Researcher: An arginine on a loop marks one edge of this site, beside helices that expose small and hydrophobic side chains. The target is a bacterial HPt domain-containing protein: MIMPGLDSVPAECRGVDFDKAALRLPAKVGALFLAAGEQRLRELDQAMAAGNAAAVMDAAHSLASLTGLLPVQALASYAREIYAAGEQGDLPSGGHAHERLSLVLGWIFEKLRSMGYEANAQ

The starting design is a 68-residue minibinder: MKLIDVIREYIRTGDREKLEEDLKGFPGFVRELTDQFLNEAKKKGYSPKELIKIFEVVEEALLILARR

Predicted structure:
Amino acid sequence: MIMPGLDSVPAECRGVDFDKAALRLPAKVGALFLAAGEQRLRELDQAMAAGNAAAVMDAAHSLASLTGLLPVQALASYAREIYAAGEQGDLPSGGHAHERLSLVLGWIFEKLRSMGYEANAQ
Amino acid sequence: MKLIDVIREYIRTGDREKLEEDLKGFPGFVRELTDQFLNEAKKKGYSPKELIKIFEVVEEALLILARR
């Protein structure tokens, strides 16, 4: 019997063992990732909506770096696509990558919280 | 001087005294956090590549949060 939650899992995360990955992630690193990652995603969303290419590039660069901790290869690729869209002055060309990045990261943030990680701003 | 550069040097050389000296150029909470992560890495058997990824993220996260 296939587990009920598999279909709600983003395609980019299928087959990823987040419980194992979380056990290797120090608690303070997970907290820093949540706090910084959520802040930069909000900033990316705002920059995309405002058409601010420089801000898009800055946020996307940070998200490419932050997602290096995660065993989800597509995230860094999406962030680089968004960065390239900002670099080219053609933000719509990064719209799909932005939509996927936001959806997948949002799911991951909630997954990590469900596993006990807290966004600790200290 | 960037924290990741200090960590890369330490990974390359194993020189704990150089690490301690270099960390004096950082705020106390950065030094404490670095010590905690290095101790955890030893306990969990992190590879050099895993340590580099962790410290790249730690440095980026600290920069982001300091702007709040």

Modeller: That arginine is the target's R24, and the binder meets the site mainly with helices 3 and 4. Every structure and binding change here is computed, not measured. Each variant is compared with the template, the best design so far.

Researcher: In the binder, F37 lies against target P26, K28 and V29, and L65 against target A35 and A36. Would F37H+L65F be a stronger or a weaker candidate?

Modeller: Weaker, the prediction says, and no reliable bound arrangement emerges. Histidine may be too polar for its patch, or phenylalanine too bulky against the alanines, but the effects cannot be separated.

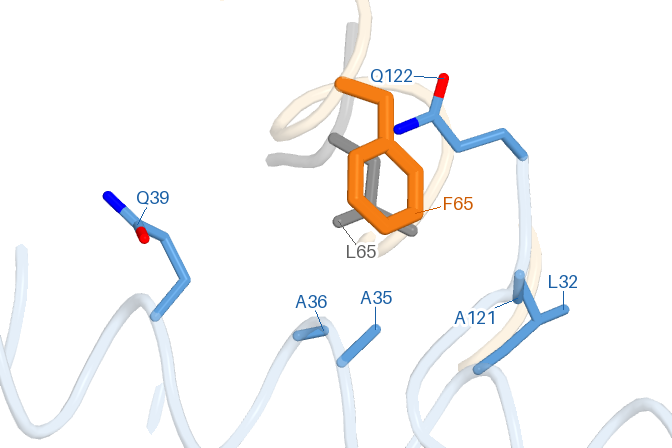
L65F near target L32, A35, A36 and Q39, with the old side chain gray, the new one orange and target residues blue. Dashes in these pictures mark polar contacts in a single prediction; the text counts only contacts that most of the models share.

Researcher: Binder L33, on helix 3, rests on target K28. True or false: L33I is predicted to bind less tightly than the template.

Modeller: False; predicted binding is roughly equal. Isoleucine rests on the same lysine, so either hydrophobic shape seems to serve. L33 stays.

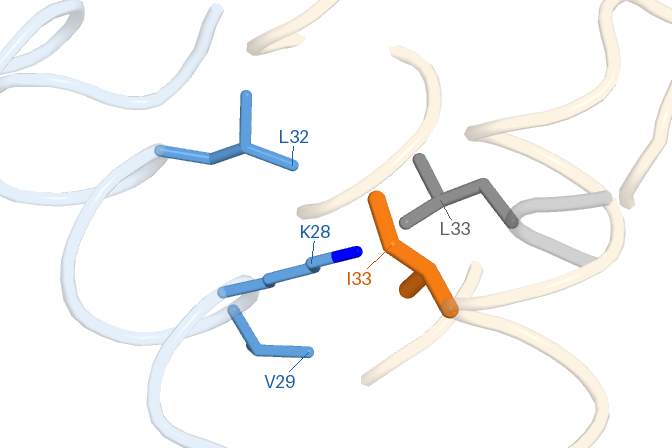
L33I beside target K28, V29 and L32.

Researcher: Binder E40, further along that helix, touches target P26. Does E40Y undermine what the template does well?

Modeller: No, it is predicted to keep pace. Tyrosine spreads over target R24, L25 and P26 and hydrogen-bonds to the backbone of L23. Those added contacts bring no clear gain, so E40 stays.

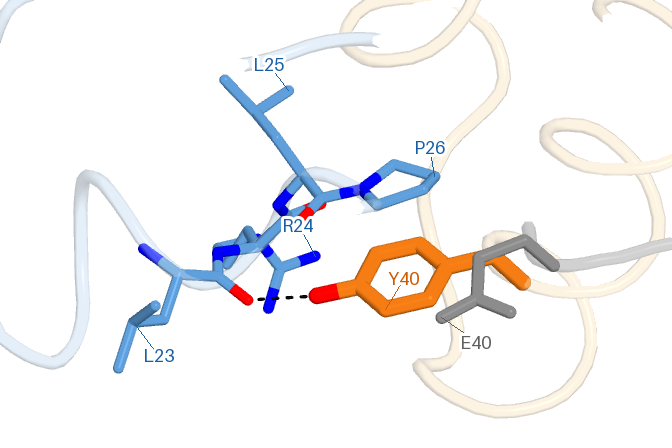
E40Y with target L23, R24, L25 and P26.

Researcher: Binder I64, on helix 4, contacts target A36, Q39, R40 and L66. Is I64V an improvement or a regression?

Modeller: A predicted improvement, and it becomes the template. Valine gives up target L66 but keeps the rest. It is one methylene smaller, which may let the helix settle more comfortably while remaining nonpolar.

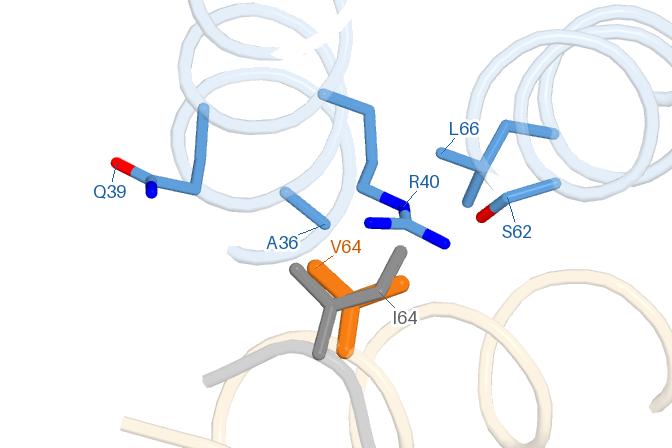
I64V among target A36, Q39, R40 and L66.

Researcher: Binder F37 now leans on target K28 and V29, and K53 on target G68 and L69. Would F37V+K53R be stronger or weaker?

Modeller: Stronger, it seems from the prediction, and both carry forward. V37 only grazes target V29, while R53 keeps G68. Removing the ring may relieve crowding, but the contacts offer no clear explanation and neither mutation can take sole credit.

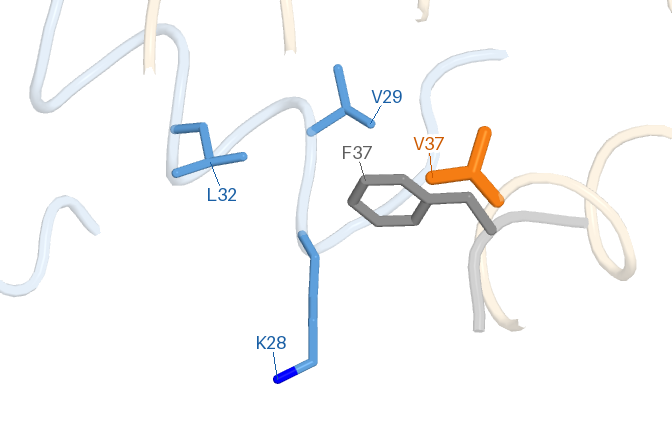
F37V beside target K28, V29 and L32.

Researcher: Binder Y46, in the loop between the helices, covers target R24 and P26 and hydrogen-bonds to the R24 backbone. L65 still sits on the target alanines. True or false: Y46M+L65Y binds less tightly.

Modeller: True, it is predicted to bind less tightly, and is dropped. M46 keeps the packing without the hydrogen bond, and Y65 holds target A35 but loses A36. Binder E40 gains a hydrogen bond to the target A27 backbone. A ring may fit poorly at 65, though neither aromatic substitution there comes alone.

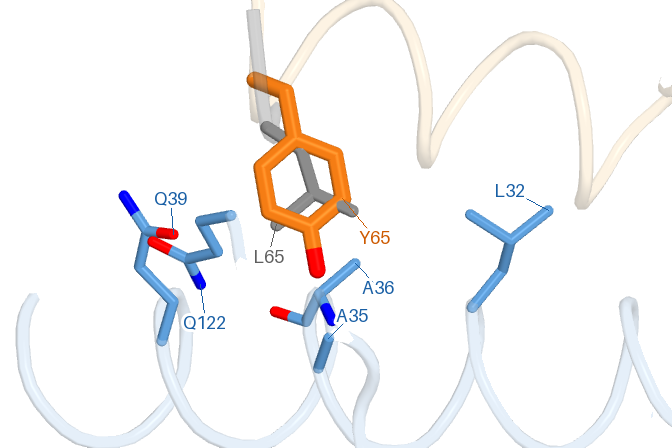
L65Y near target L32, A35, A36 and Q39.

Researcher: Binder Q36 touches target K28, and K44 hydrogen-bonds to the backbone at target L23 and R24. Binder E60 hydrogen-bonds to target S62 and touches L66, while R67 pairs with target D58 close to the like-charged R40. Does Q36E+K44H+E60I+R67F undermine the template?

Modeller: Yes, in the prediction it does, so the template stands. E36 gains a salt bridge to target K28, but H44 loses the L23 bond. I60 lies on target S65 and L66 without bonding to S62, and F67 finds no lasting partner. Binder V57 also shifts from target L66 to F33. The lost polar links plausibly outweigh the new one.

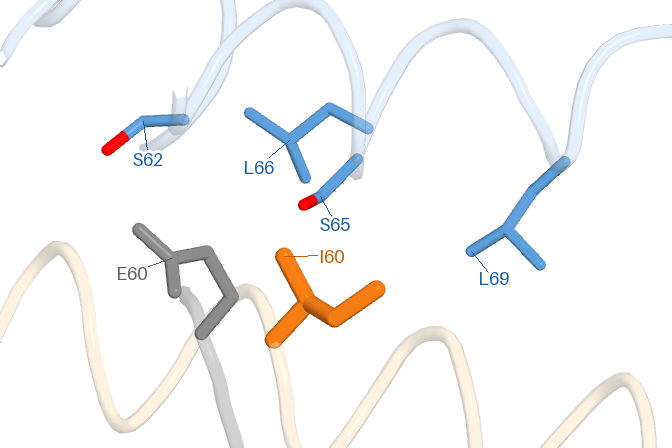
E60I with target S62, S65, L66 and L69.

Researcher: Binder K44 has those backbone bonds, and V64 nestles against target A36, Q39 and R40. Is K44F+V64E an improvement or a regression?

Modeller: A large predicted regression, with no dependable docking, and it is discarded. Glutamate might look suited to target R40, but burying a charge against A36 is probably costly. The ring at 44 could also contribute.

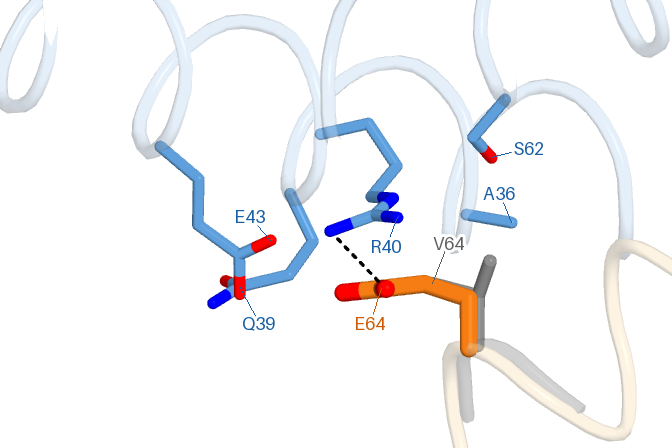
V64E near target A36, Q39, R40 and E43.

Researcher: Binder E50 forms a salt bridge with target R24, L65 covers target A35 and A36, and the terminal R68 has no stable contact. Would E50D+L65D+R68M be stronger or weaker?

Modeller: Far weaker, by prediction, so none is kept. Neither aspartate holds the target, M68 merely brushes target Q39, and binder V58 loses target L32. D50 is probably too short to reach the arginine, and D65 offers charge to a nonpolar surface.

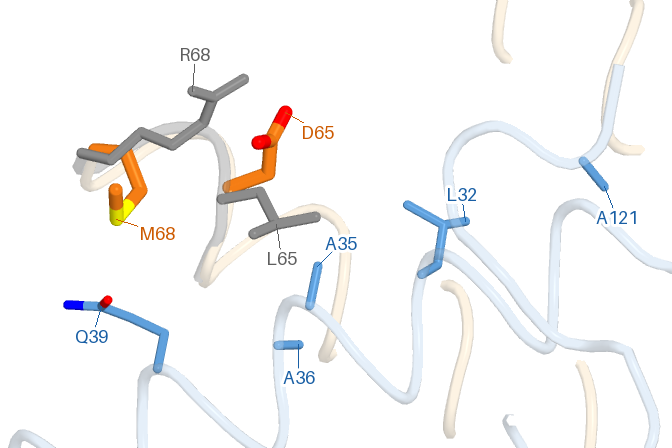
L65D+R68M near target L32, A35, A36 and Q39.

Researcher: Binder Q36 touches target K28, K44 bonds to the target loop's backbone, and I54 lies on target P26 and V29. True or false: Q36E+K44L+I54H binds less tightly.

Modeller: False; it is predicted to bind more tightly and becomes the template. E36 makes a salt bridge with target K28. L44 loses the L23 bond but keeps its backbone bond to target R24 and now packs against that residue. H54 retains the isoleucine's partners, and binder V37 settles onto target V29. Better coverage of the loop may help, but credit is shared; Q36E also appears in an earlier, losing variant.

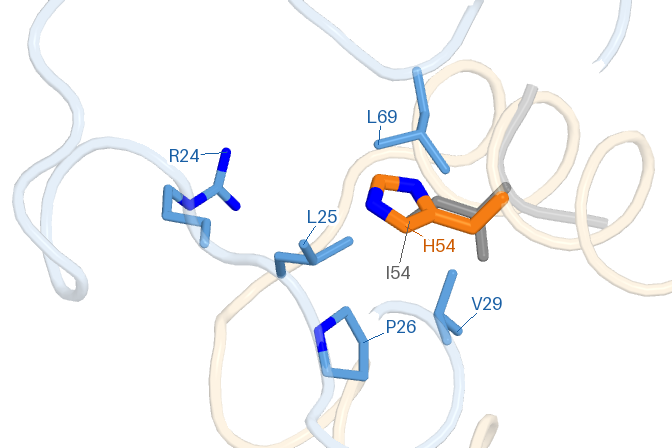
I54H beside target R24, L25, P26 and V29.

Researcher: Binder Y46 still covers target R24 and P26, with its bond to the R24 backbone, and E56 just skims target S65. Does Y46V+E56I undermine the template?

Modeller: No, it is predicted to build on it, and both are kept. V46 touches only target R24, and I56 still skims S65. Binder L44 loses its backbone bond and R53 loosens from target G68 and L69, while binder V57 gains target V29 and F33. Perhaps helix 4 seats better on the hydrophobic center. The tyrosine's hydrogen bond appears dispensable.

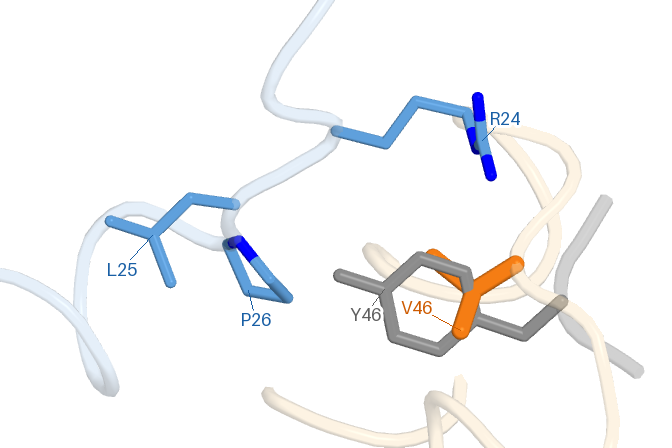
Y46V with target R24, L25 and P26.

Researcher: Binder N39, K43, S47 and A66 have no persistent target contacts. Is N39D+K43A+S47T+A66S an improvement or a regression?

Modeller: An improvement in predicted binding, giving a new template. Only T47 reaches the target, lightly, at R24, while binder L44 and H54 both pick up target L25. The effect may be indirect, through the binder's shape or its reduced positive charge near a basic loop.

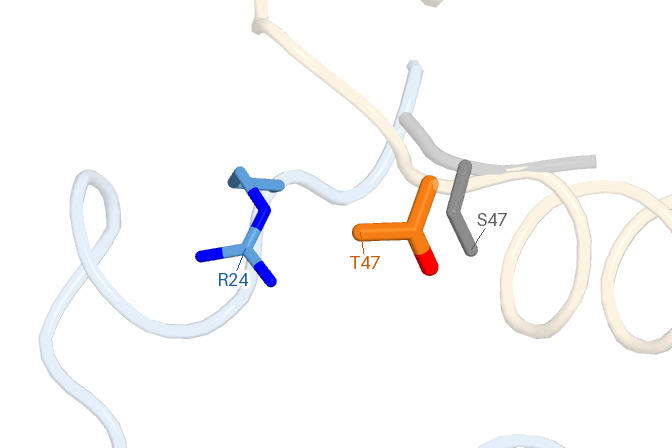
S47T near target R24.

Researcher: Binder A61, within helix 4, sits against target L32. Would A61P be stronger or weaker?

Modeller: Much weaker in the prediction, which finds no convincing complex. Proline lacks the backbone NH that a helix needs and probably distorts this one in the middle of the interface. A61 stays.

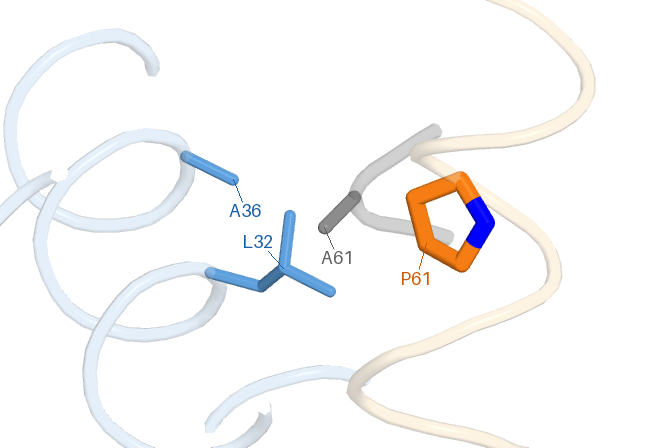
A61P, laid onto the earlier design's pose, with target L32 and A36.

Researcher: Binder G45, in the loop, only just reaches target R24. True or false: G45K binds less tightly.

Modeller: False; modelled binding is about the same. Lysine makes equally slight contact, suggesting a peripheral position. G45 stays.

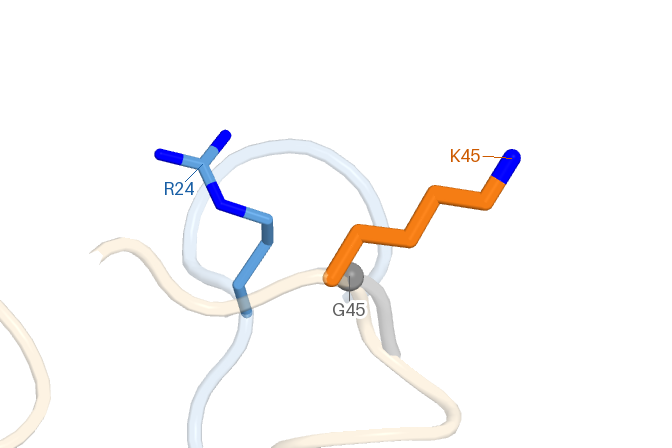
G45K near target R24.

Researcher: Binder R53 lightly touches target G68 and L69, and A61 rests on target L32. Does R53Q+A61V undermine the template?

Modeller: Yes, severely, the prediction says, and it is set aside. Q53 stays marginal, V61 adds target A36, and binder H54 gains target L69. But binder V64 loses target A36 and Q39, and binder L65 loses target A35. The larger residue at 61 probably props the helix away, although R53Q may share the blame.

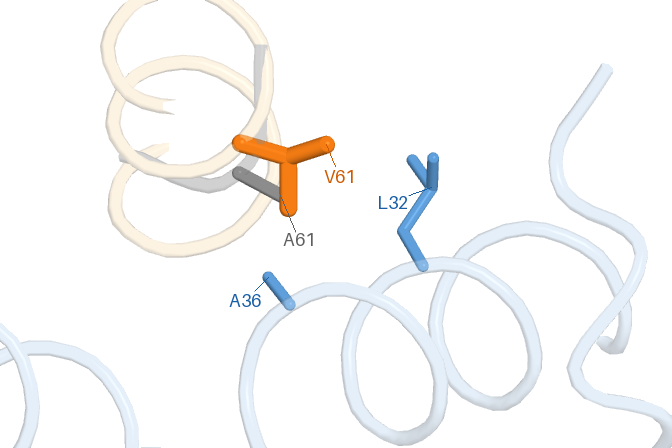
A61V against target L32 and A36.

Researcher: Binder V37 now packs against target P26 and V29. Is V37E an improvement or a regression?

Modeller: A large predicted regression. Glutamate forms a salt bridge with target K28 but abandons P26 and V29. Binder L33 loses target K28 and L32, and H54 loses target L25. The ion pair apparently cannot repay the disrupted hydrophobic packing, so V37 stays.

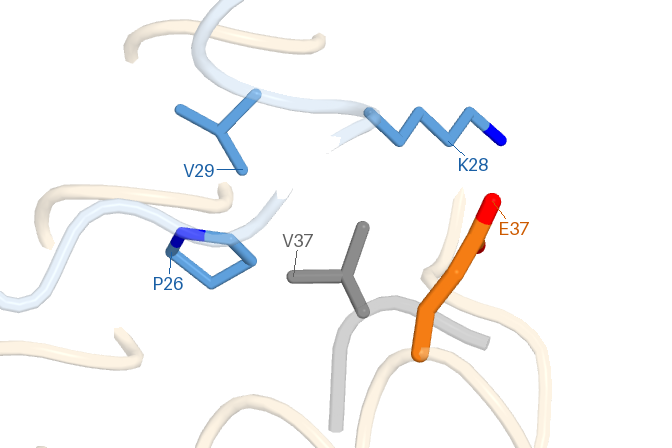
V37E with target P26, K28 and V29.

Researcher: Which design is best overall?

Modeller: The template carrying Q36E+F37V+N39D+K43A+K44L+Y46V+S47T+K53R+I54H+E56I+I64V+A66S. It has a confidently modelled interface and is predicted to bind far better than the start: MKLIDVIREYIRTGDREKLEEDLKGFPGFVRELTDEVLDEAKALGVTPKELIRHFIVVEEALLVLSRR

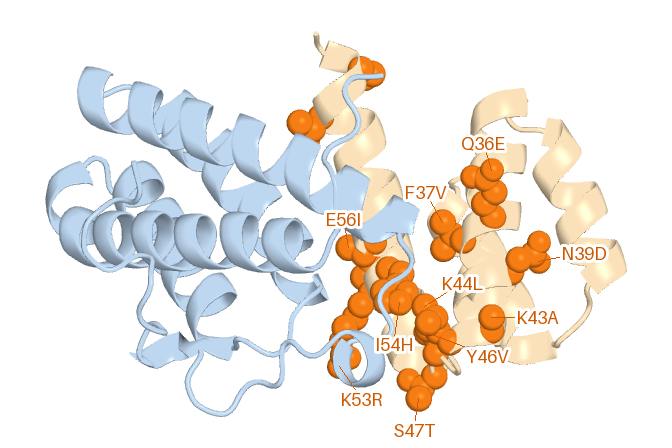
The final complex, with the target pale blue, the binder pale orange and side chains that differ from the start as orange spheres.

Researcher: What does this target want from a binder?

Modeller: The predictions favor compact nonpolar side chains at the center. Binder L33, V37, V57, V58 and A61 cover target V29, L32, F33, L66 and L69, while binder V64 and L65 cover the patch around target A35 and A36. Binder L44, V46 and H54 fit against the target loop from R24 to P26.

Around that core, the favored designs keep polar partners: binder E50 for target R24, binder E60 for target S62, and binder R67 for target D58 and E43. Their individual worth is less certain, since they change only alongside other mutations.

The predictions argue against charge at binder 37 and proline at 61. With less certainty, they disfavor extra bulk at 61, charge at 64 or 65, and aromatic rings at 65. A new salt bridge is a poor trade when it costs central packing.